The binder covered a mostly helical patch on a cytochrome c domain-containing protein from Pseudomonadota, where methionine and valine side chains formed a nonpolar surface bordered by lysines and a glutamate. All structures and binding effects described here were predicted by computation, not measured at the bench.

Target sequence: MFLTQSFQLRSWGVFLGMWICALSQGHAADVKAGQVKAGMCATCHGANGLSTMPNAPHLAGQPAIYIEEQLKQYRSGKRSNEVMAVMAKPLTDKEIEDLAAWYASIPIEVGQPR

Starting binder: MARALYKELKRLADELERRARRERKYDVLQAVAIVRYVAAGMVVMDDESVFRGFLEGLRDIRKKLENQ

Backbone model:
Amino acid sequence: MFLTQSFQLRSWGVFLGMWICALSQGHAADVKAGQVKAGMCATCHGANGLSTMPNAPHLAGQPAIYIEEQLKQYRSGKRSNEVMAVMAKPLTDKEIEDLAAWYASIPIEVGQPR
Amino acid sequence: MARALYKELKRLADELERRARRERKYDVLQAVAIVRYVAAGMVVMDDESVFRGFLEGLRDIRKKLENQ
């Protein structure tokens, strides 16, 4: 009698878990939207993520998780830089995700050191 | 319309530039210079969210300078 009740509670937990998983699949990064938004970054980081400024790093091919975390930290002030803090301020979480996906999608090739 | 926000952004940038030069805050001068350059290039895109975000970012800098 008590064994059948335990089995039913486990079965319901599996169905609830499947519903939560399905809801979390509704968002994907949009690489094309990221490329368009990257227009505001290009002055310093280059149109292709190859920086034209000595104090701005190359972004091409950087891991998307890293870019997303850095932009969120600049926006919140957890990572300090007056320029990047102002540049990150207008960015939504969606735009940060899209930017990160676009820069990470840029192929890079490592040359031999001289 | 982003035009009104752009005008207010320029006014605040001018204020911060004068103060940053006086107080020798070179990181603030650099931030203001970049905001001016990017905002001017984006004025034709009519993106209010970008100008509103920049305005908020410059207001944050002003608040930091007032609290030093």

The binder presented its second and third helices to this patch, with its Phe54 lying against target Met40, Val86, Met87 and Pro90. Each round made substitutions in the template, meaning the best design up to that point, and was judged against it.

Round 1 applied Gln30His, Phe54Ile and Lys64Arg, which together were predicted to be detrimental to binding. In the template, Gln30 rested on target Val83, Phe54 covered the nonpolar patch, and Lys64 formed a salt bridge with target Glu82. The variant could not be placed reliably on the target. Loss of the broad aromatic ring was a plausible cause, although the other substitutions may have contributed.

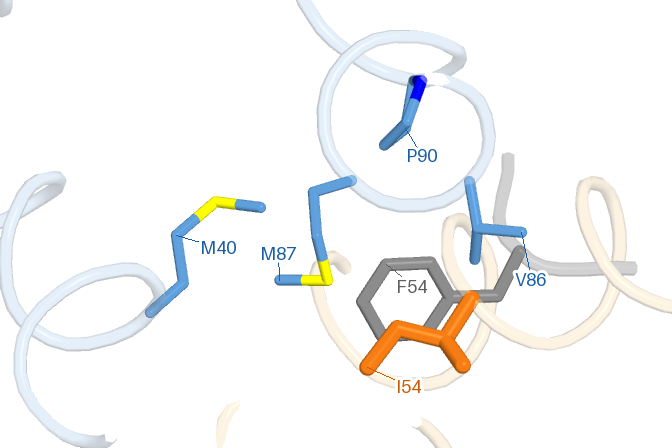
Phe54Ile beside target Met40, Val86, Met87 and Pro90, with the old side chain gray, the new one orange and target residues blue. In every panel, a dashed line is a polar contact in that particular model; the discussion ignores those that don't recur across predictions.

With Gln30Thr, Met42Leu and Gly53Val in place in round 2, the binder appeared to underperform the template in the prediction. Gln30 had lain against target Val83, while Met42 grazed target Met40 and Gly53 grazed target Lys89 and Pro90. No dependable binding geometry emerged. Threonine and valine both branch close to the backbone, which may have suited these helical positions poorly.

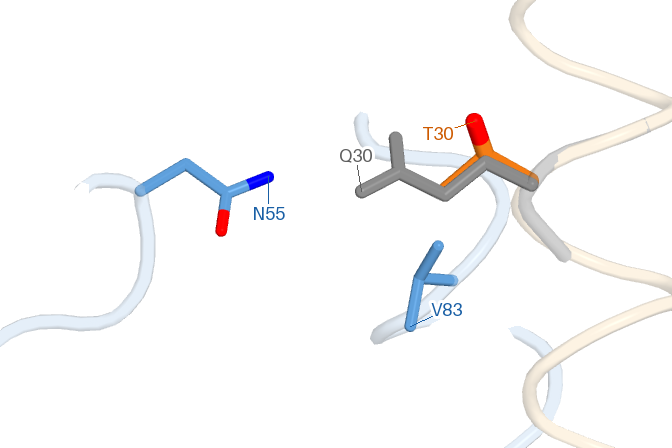
Gln30Thr, overlaid on the earlier design's pose, near target Asn55 and Val83.

For the Leu58Phe variant of round 3, the computed affinity improved. Leu58, on the third helix, had only just reached target Val86, whereas phenylalanine settled against it. The larger ring probably filled space beside the valine and buried more nonpolar surface. This design became the template.

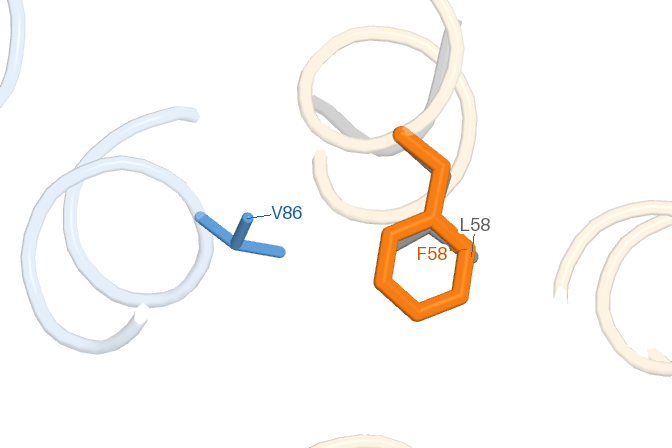
Leu58Phe beside target Val86.

Round 4 combined Arg11Lys, Glu56Met and Phe58Leu, and was predicted to be strongly detrimental. Arg11, on the first helix, had made no lasting contact, but Glu56 had leaned on target Lys89 and Phe58 on target Val86. The variant's position was uncertain. Undoing the previous gain at position 58 was probably part of the cost.

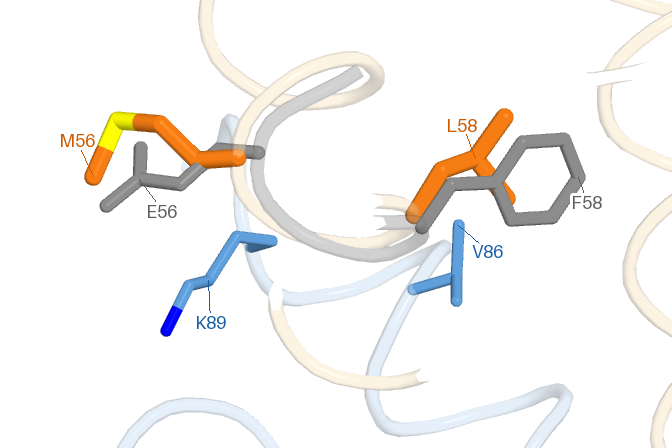
Glu56Met and Phe58Leu with target Val86 and Lys89.

Carrying Arg21Lys and Glu56Met in round 5, the modelled binder fell short of the template. Position 21 made no persistent contact with either side chain, and Met56 lay against target Lys89 as the glutamate had. The contacts therefore did not explain the decline, though removing a negative charge beside a lysine may have weakened the attraction.

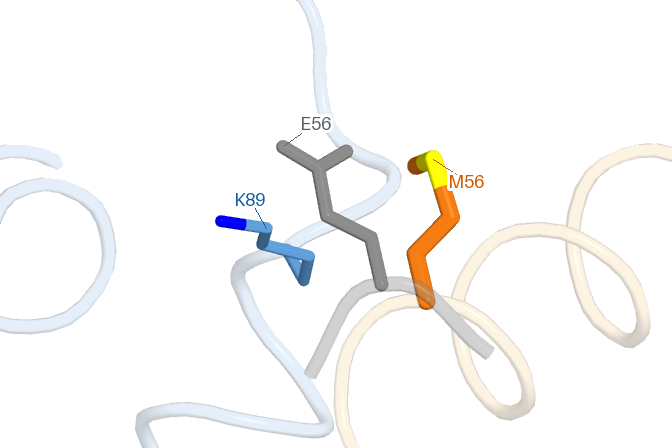
Glu56Met beside target Lys89.

For the Asp47Trp and Ile61Ser variant of round 6, the predicted affinity dropped sharply. In this template the loop residue Asp47 brushed target Lys37, and Ile61 brushed target Glu82 and Val86. The variant had no trustworthy placement. Tryptophan removed an acid near the lysine and serine removed nonpolar bulk from the third helix, and either could have mattered.

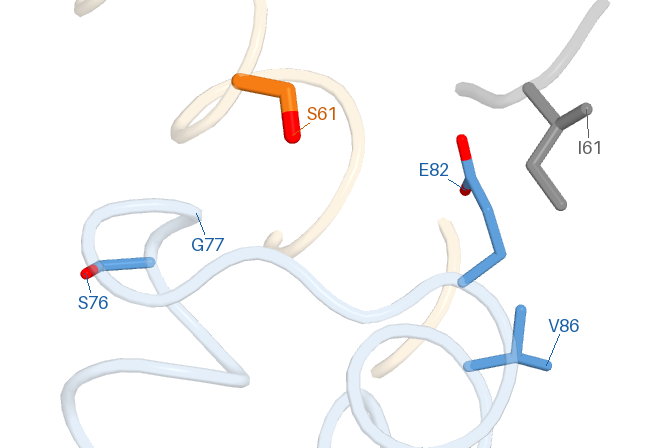
Ile61Ser, overlaid on the earlier design's pose, with target Ser76, Gly77, Glu82 and Val86.

Round 7 introduced Met1Gly, Arg3Lys and Tyr37Glu, a set predicted to be beneficial for binding. Positions 1 and 3 had no stable contact before or after. On the second helix, Tyr37 had rested on target Thr43, which Glu37 only skimmed. A lighter contact offered no obvious reason for a gain, and this round alone could not assign the credit. All three substitutions were carried forward.

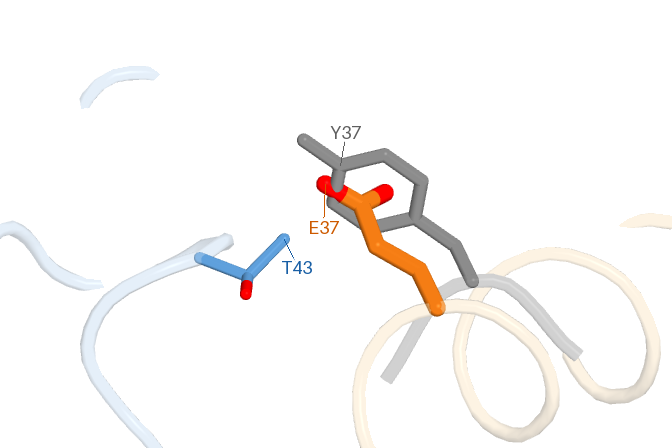
Tyr37Glu beside target Thr43.

With Gly53Asp and Gly57Asp in round 8, the binder was expected to bind far less well than the template. Both glycines sat on the third helix, Gly53 just reaching target Lys89 and Pro90, and Gly57 target Val86 and Lys89. The variant could not be positioned with confidence. Although acids can pair with a lysine, the helix probably passed too close to the target to accommodate one or both side chains.

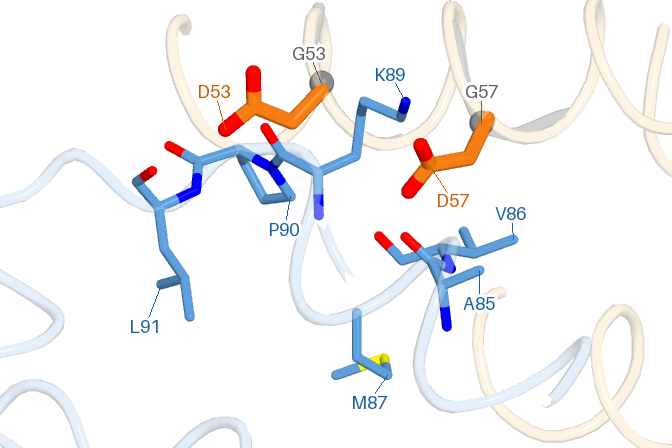
Gly53Asp and Gly57Asp, overlaid on the earlier design's pose, with target Ala85, Val86, Met87, Lys89, Pro90 and Leu91.

For Gln30Asn with Glu56Ala, in round 9, the computed affinity declined. Asparagine, a methylene shorter than glutamine, kept only a glancing contact with target Val83, while Ala56 still met target Lys89 but without a charge. Binder Val35 gained contact with target Met87, and binder Glu37 with target Thr43. These gains apparently did not make up for the shorter reach, the lost charge or both.

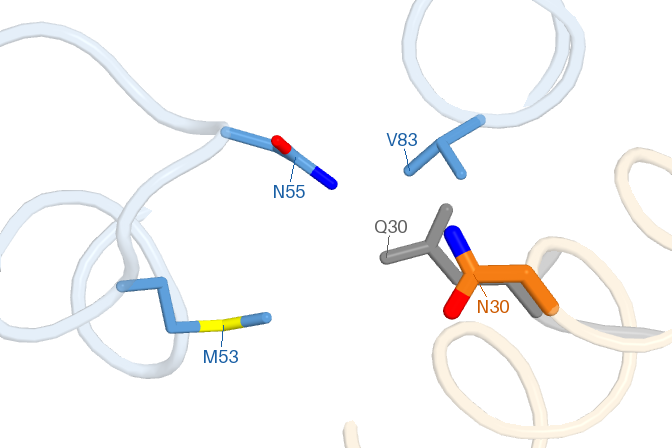
Gln30Asn near target Met53, Asn55 and Val83.

Applied alone in round 10, Asp60Arg was predicted to be highly detrimental. Asp60, on the third helix, had formed a salt bridge with target Lys89, and arginine put a positive charge beside that same lysine. Exchanging attraction for repulsion was the likely reason for so large a loss.

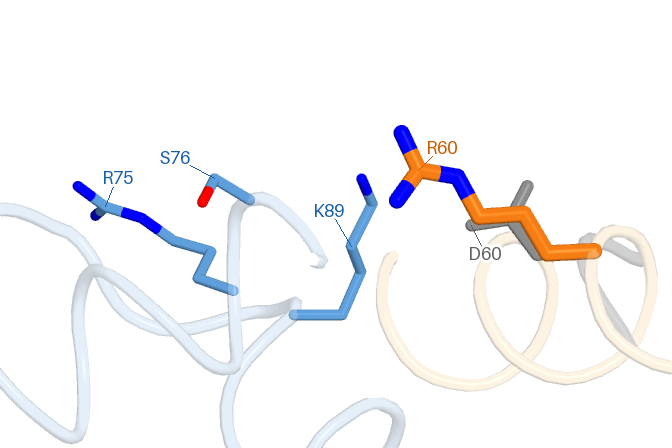
Asp60Arg with target Arg75, Ser76 and Lys89.

With Gln30Tyr and Phe58Trp in round 11, the modelled binder fell far behind the template. Gln30 had fitted against target Val83 and Phe58 against target Val86, and no reliable complex was obtained with the larger side chains. One or both rings may have exceeded the available space, so the earlier benefit of phenylalanine was no general argument for bulk.

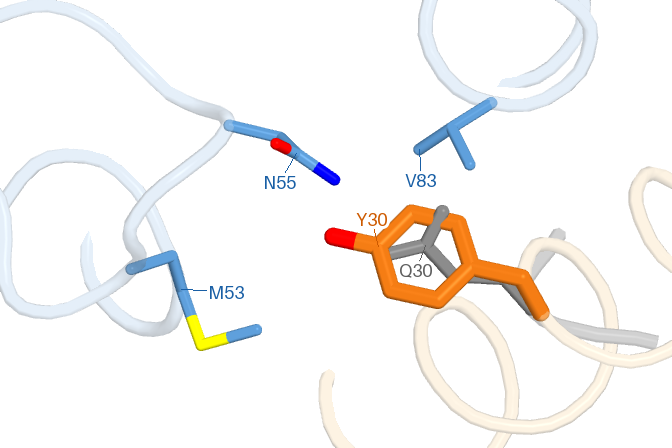
Gln30Tyr near target Met53, Asn55 and Val83.

For the Ser49Glu, Val50Ile and Glu56Pro variant of round 12, the predicted affinity fell steeply. Ser49 and Val50 had lightly touched target Pro90, Val50 also reached target Lys37, and Glu56 lay along target Lys89. The new binding geometry was unresolved. Proline was the natural suspect, because it lacks the backbone hydrogen bond donor needed within a helix, but its effect was not isolated.

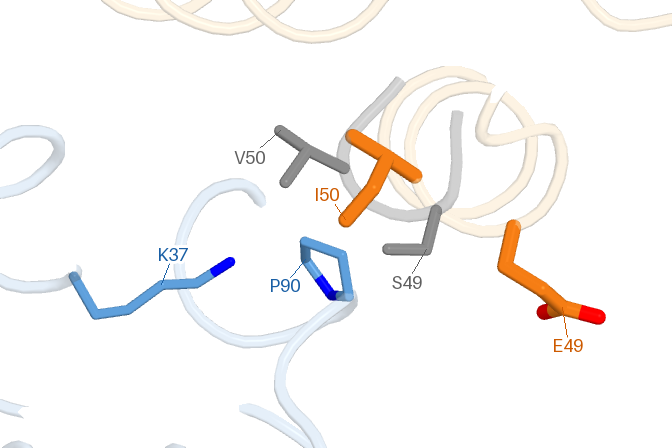
Val50Ile and Ser49Glu with target Lys37 and Pro90.

Round 13 brought Glu15Lys and Val50Thr, which were predicted to benefit binding. Position 15, on the first helix, had no sustained contact either way. Val50 had merely grazed target Lys37 and Pro90, whereas threonine, similar in shape but bearing a hydroxyl, made a hydrogen bond to that lysine. Binder Glu37 also settled onto target Thr43. The hydrogen bond was the likeliest source of the gain, though the charge reversal at position 15 could have contributed. Both substitutions entered the template.

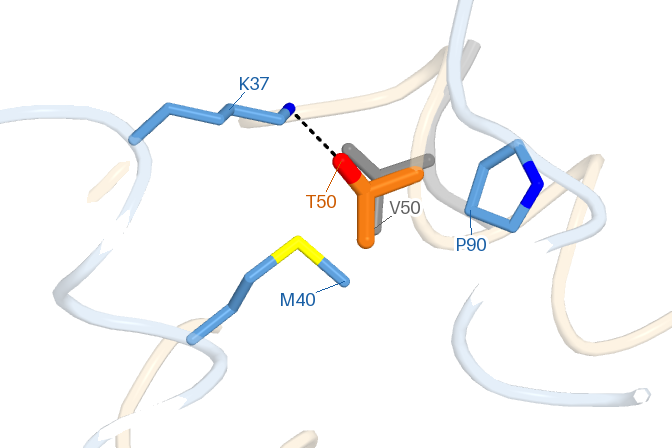
Val50Thr with target Lys37, Met40 and Pro90.

With Asp27Leu and Gly53Asp in round 14, the binder was computed to underperform the template badly. Asp27 had sat against target Glu82 despite their like charges, and Gly53 had skimmed target Lys89 and Pro90. Leucine should have relieved that repulsion, yet the variant found no convincing placement. Gly53Asp had also featured in the large loss of round 8, which suggested crowding there without proving it.

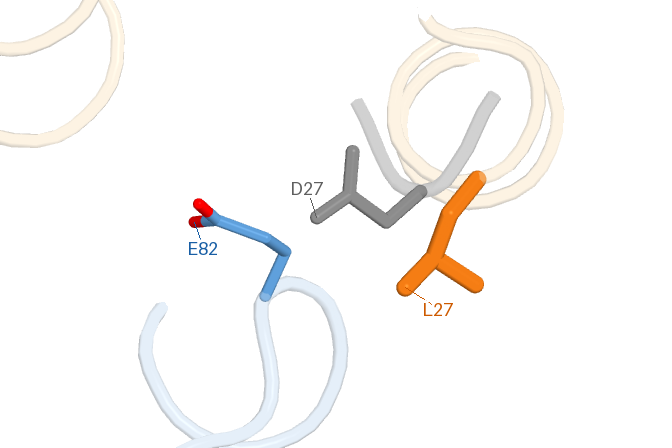
Asp27Leu, overlaid on the earlier design's pose, beside target Glu82.

For Asp60Arg with Arg62Leu, in round 15, the expected affinity declined greatly. Arg62 had no regular contact with the target, while Asp60 had been paired with target Lys89. The complex was too uncertain to interpret, but the result agreed with round 10: removing a positive charge elsewhere on the helix did not rescue the charge reversal.

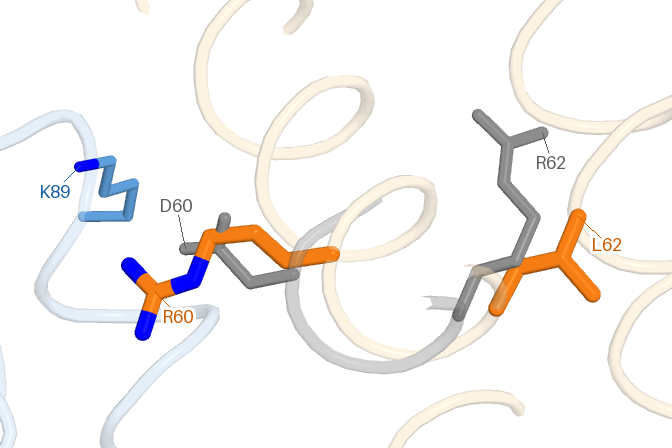
Asp60Arg and Arg62Leu with target Lys89.

Round 16 applied Glu37Tyr, Gly41His and Val43Asp to the second helix, and was predicted to be detrimental. Tyr37 rested on target Thr43 as the glutamate had, and positions 41 and 43 made no steady contact before or after. Binder Thr50 even gained packing against target Pro90, so the contacts left the decline unexplained.

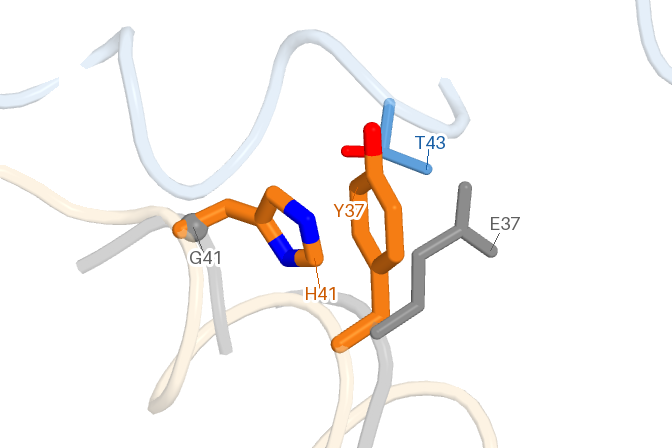
Glu37Tyr and Gly41His with target Thr43.

With Ala2Gly, Thr50Val and Phe58Leu in round 17, the binder trailed the template by a wide predicted margin. Position 2 remained out of contact. Val50 lost the hydrogen bond to target Lys37, while Leu58 still met target Val86 with a smaller side chain. Contact with target Met87 passed from binder Val38 to binder Ile34. Reversing substitutions from two earlier gains probably accounted for the loss, in unknown proportions.

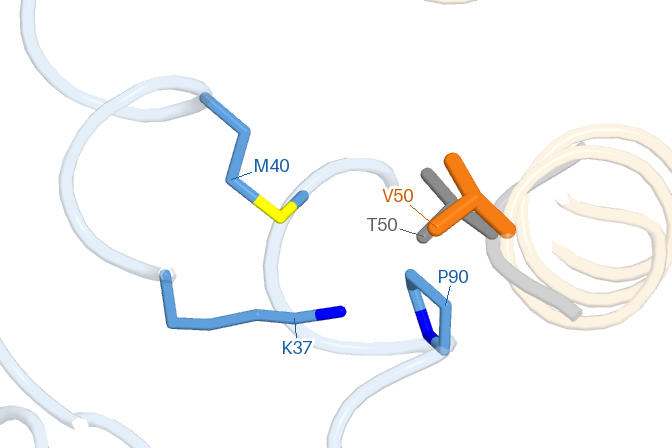
Thr50Val with target Lys37, Met40 and Pro90.

For the Glu37Ile, Asp47Thr and Ile61Val variant of round 18, the modelled affinity was much lower. Ile37 only brushed target Thr43, and Thr47 gave up the salt bridge that Asp47 made with target Lys37 in this template. Val61 kept the light contacts of isoleucine with target Glu82 and Val86, while binder Met42 lost its packing against target Met40. The broken salt bridge was a plausible cause, though not separable from the rest.

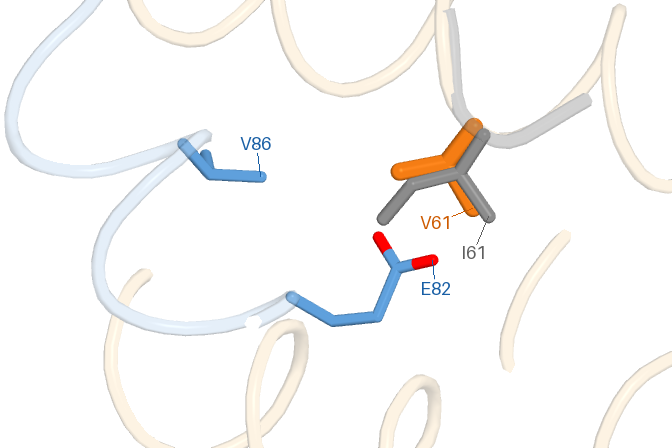
Ile61Val with target Glu82 and Val86.

Applied alone in round 19, Glu37Tyr was predicted to be strongly detrimental. Both side chains lay against target Thr43, so the contacts gave no explanation; the charge or smaller size of glutamate may have suited this site better. The result did support Tyr37Glu as a contributor in round 7, and hinted that the accompanying substitutions in round 16 had softened the cost of tyrosine.

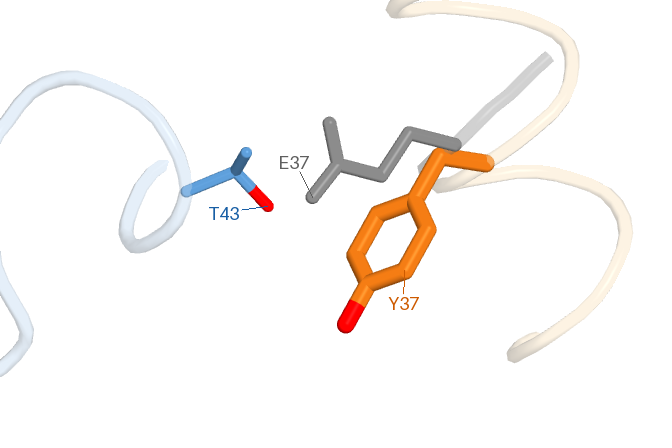
Glu37Tyr beside target Thr43.

The best design overall was the template established in round 13, carrying Met1Gly, Arg3Lys, Glu15Lys, Tyr37Glu, Val50Thr and Leu58Phe. It was predicted to bind far better than the starting binder, and its interface was modelled with confidence.

Final binder: GAKALYKELKRLADKLERRARRERKYDVLQAVAIVREVAAGMVVMDDESTFRGFLEGFRDIRKKLENQ

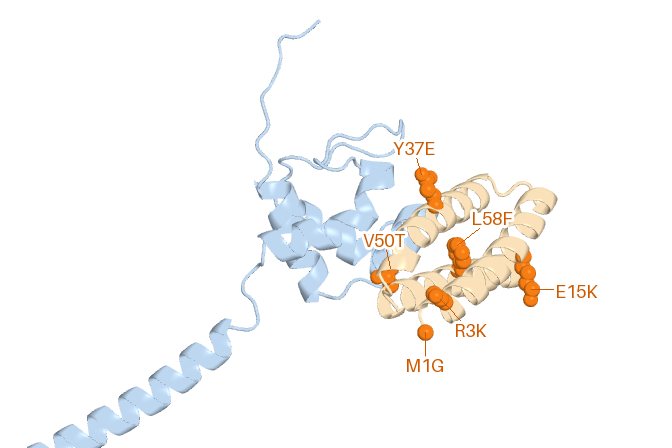
The whole final complex, with the target pale blue, the binder pale orange and side chains that differ from the start as orange spheres.

The predictions favored a binder with a close-fitting nonpolar center. Binder Phe54 covered target Met40, Val86, Met87 and Pro90, and Phe58 served better than leucine against target Val86. Along the second helix, Gln30, Ala31 and Ile34 gathered around target Val83, Val35 met target Val86, and Val38 and Met42 lay on target Met40. Around that center, the favored side chains complemented the target's charges: Asp47 and the Thr50 hydroxyl for target Lys37, Glu56 and Asp60 for target Lys89, and Lys64 for target Glu82. Beside target Thr43, glutamate was preferred at binder position 37.

The clearest things to avoid, each predicted to be costly on its own, were arginine at binder position 60 and tyrosine at position 37. Less directly, because the substitutions came in groups, the predictions also argued against replacing Gln30 or Glu56, shrinking Phe54, enlarging Phe58 to tryptophan, adding side chains at Gly53 and Gly57, and putting proline into the third helix.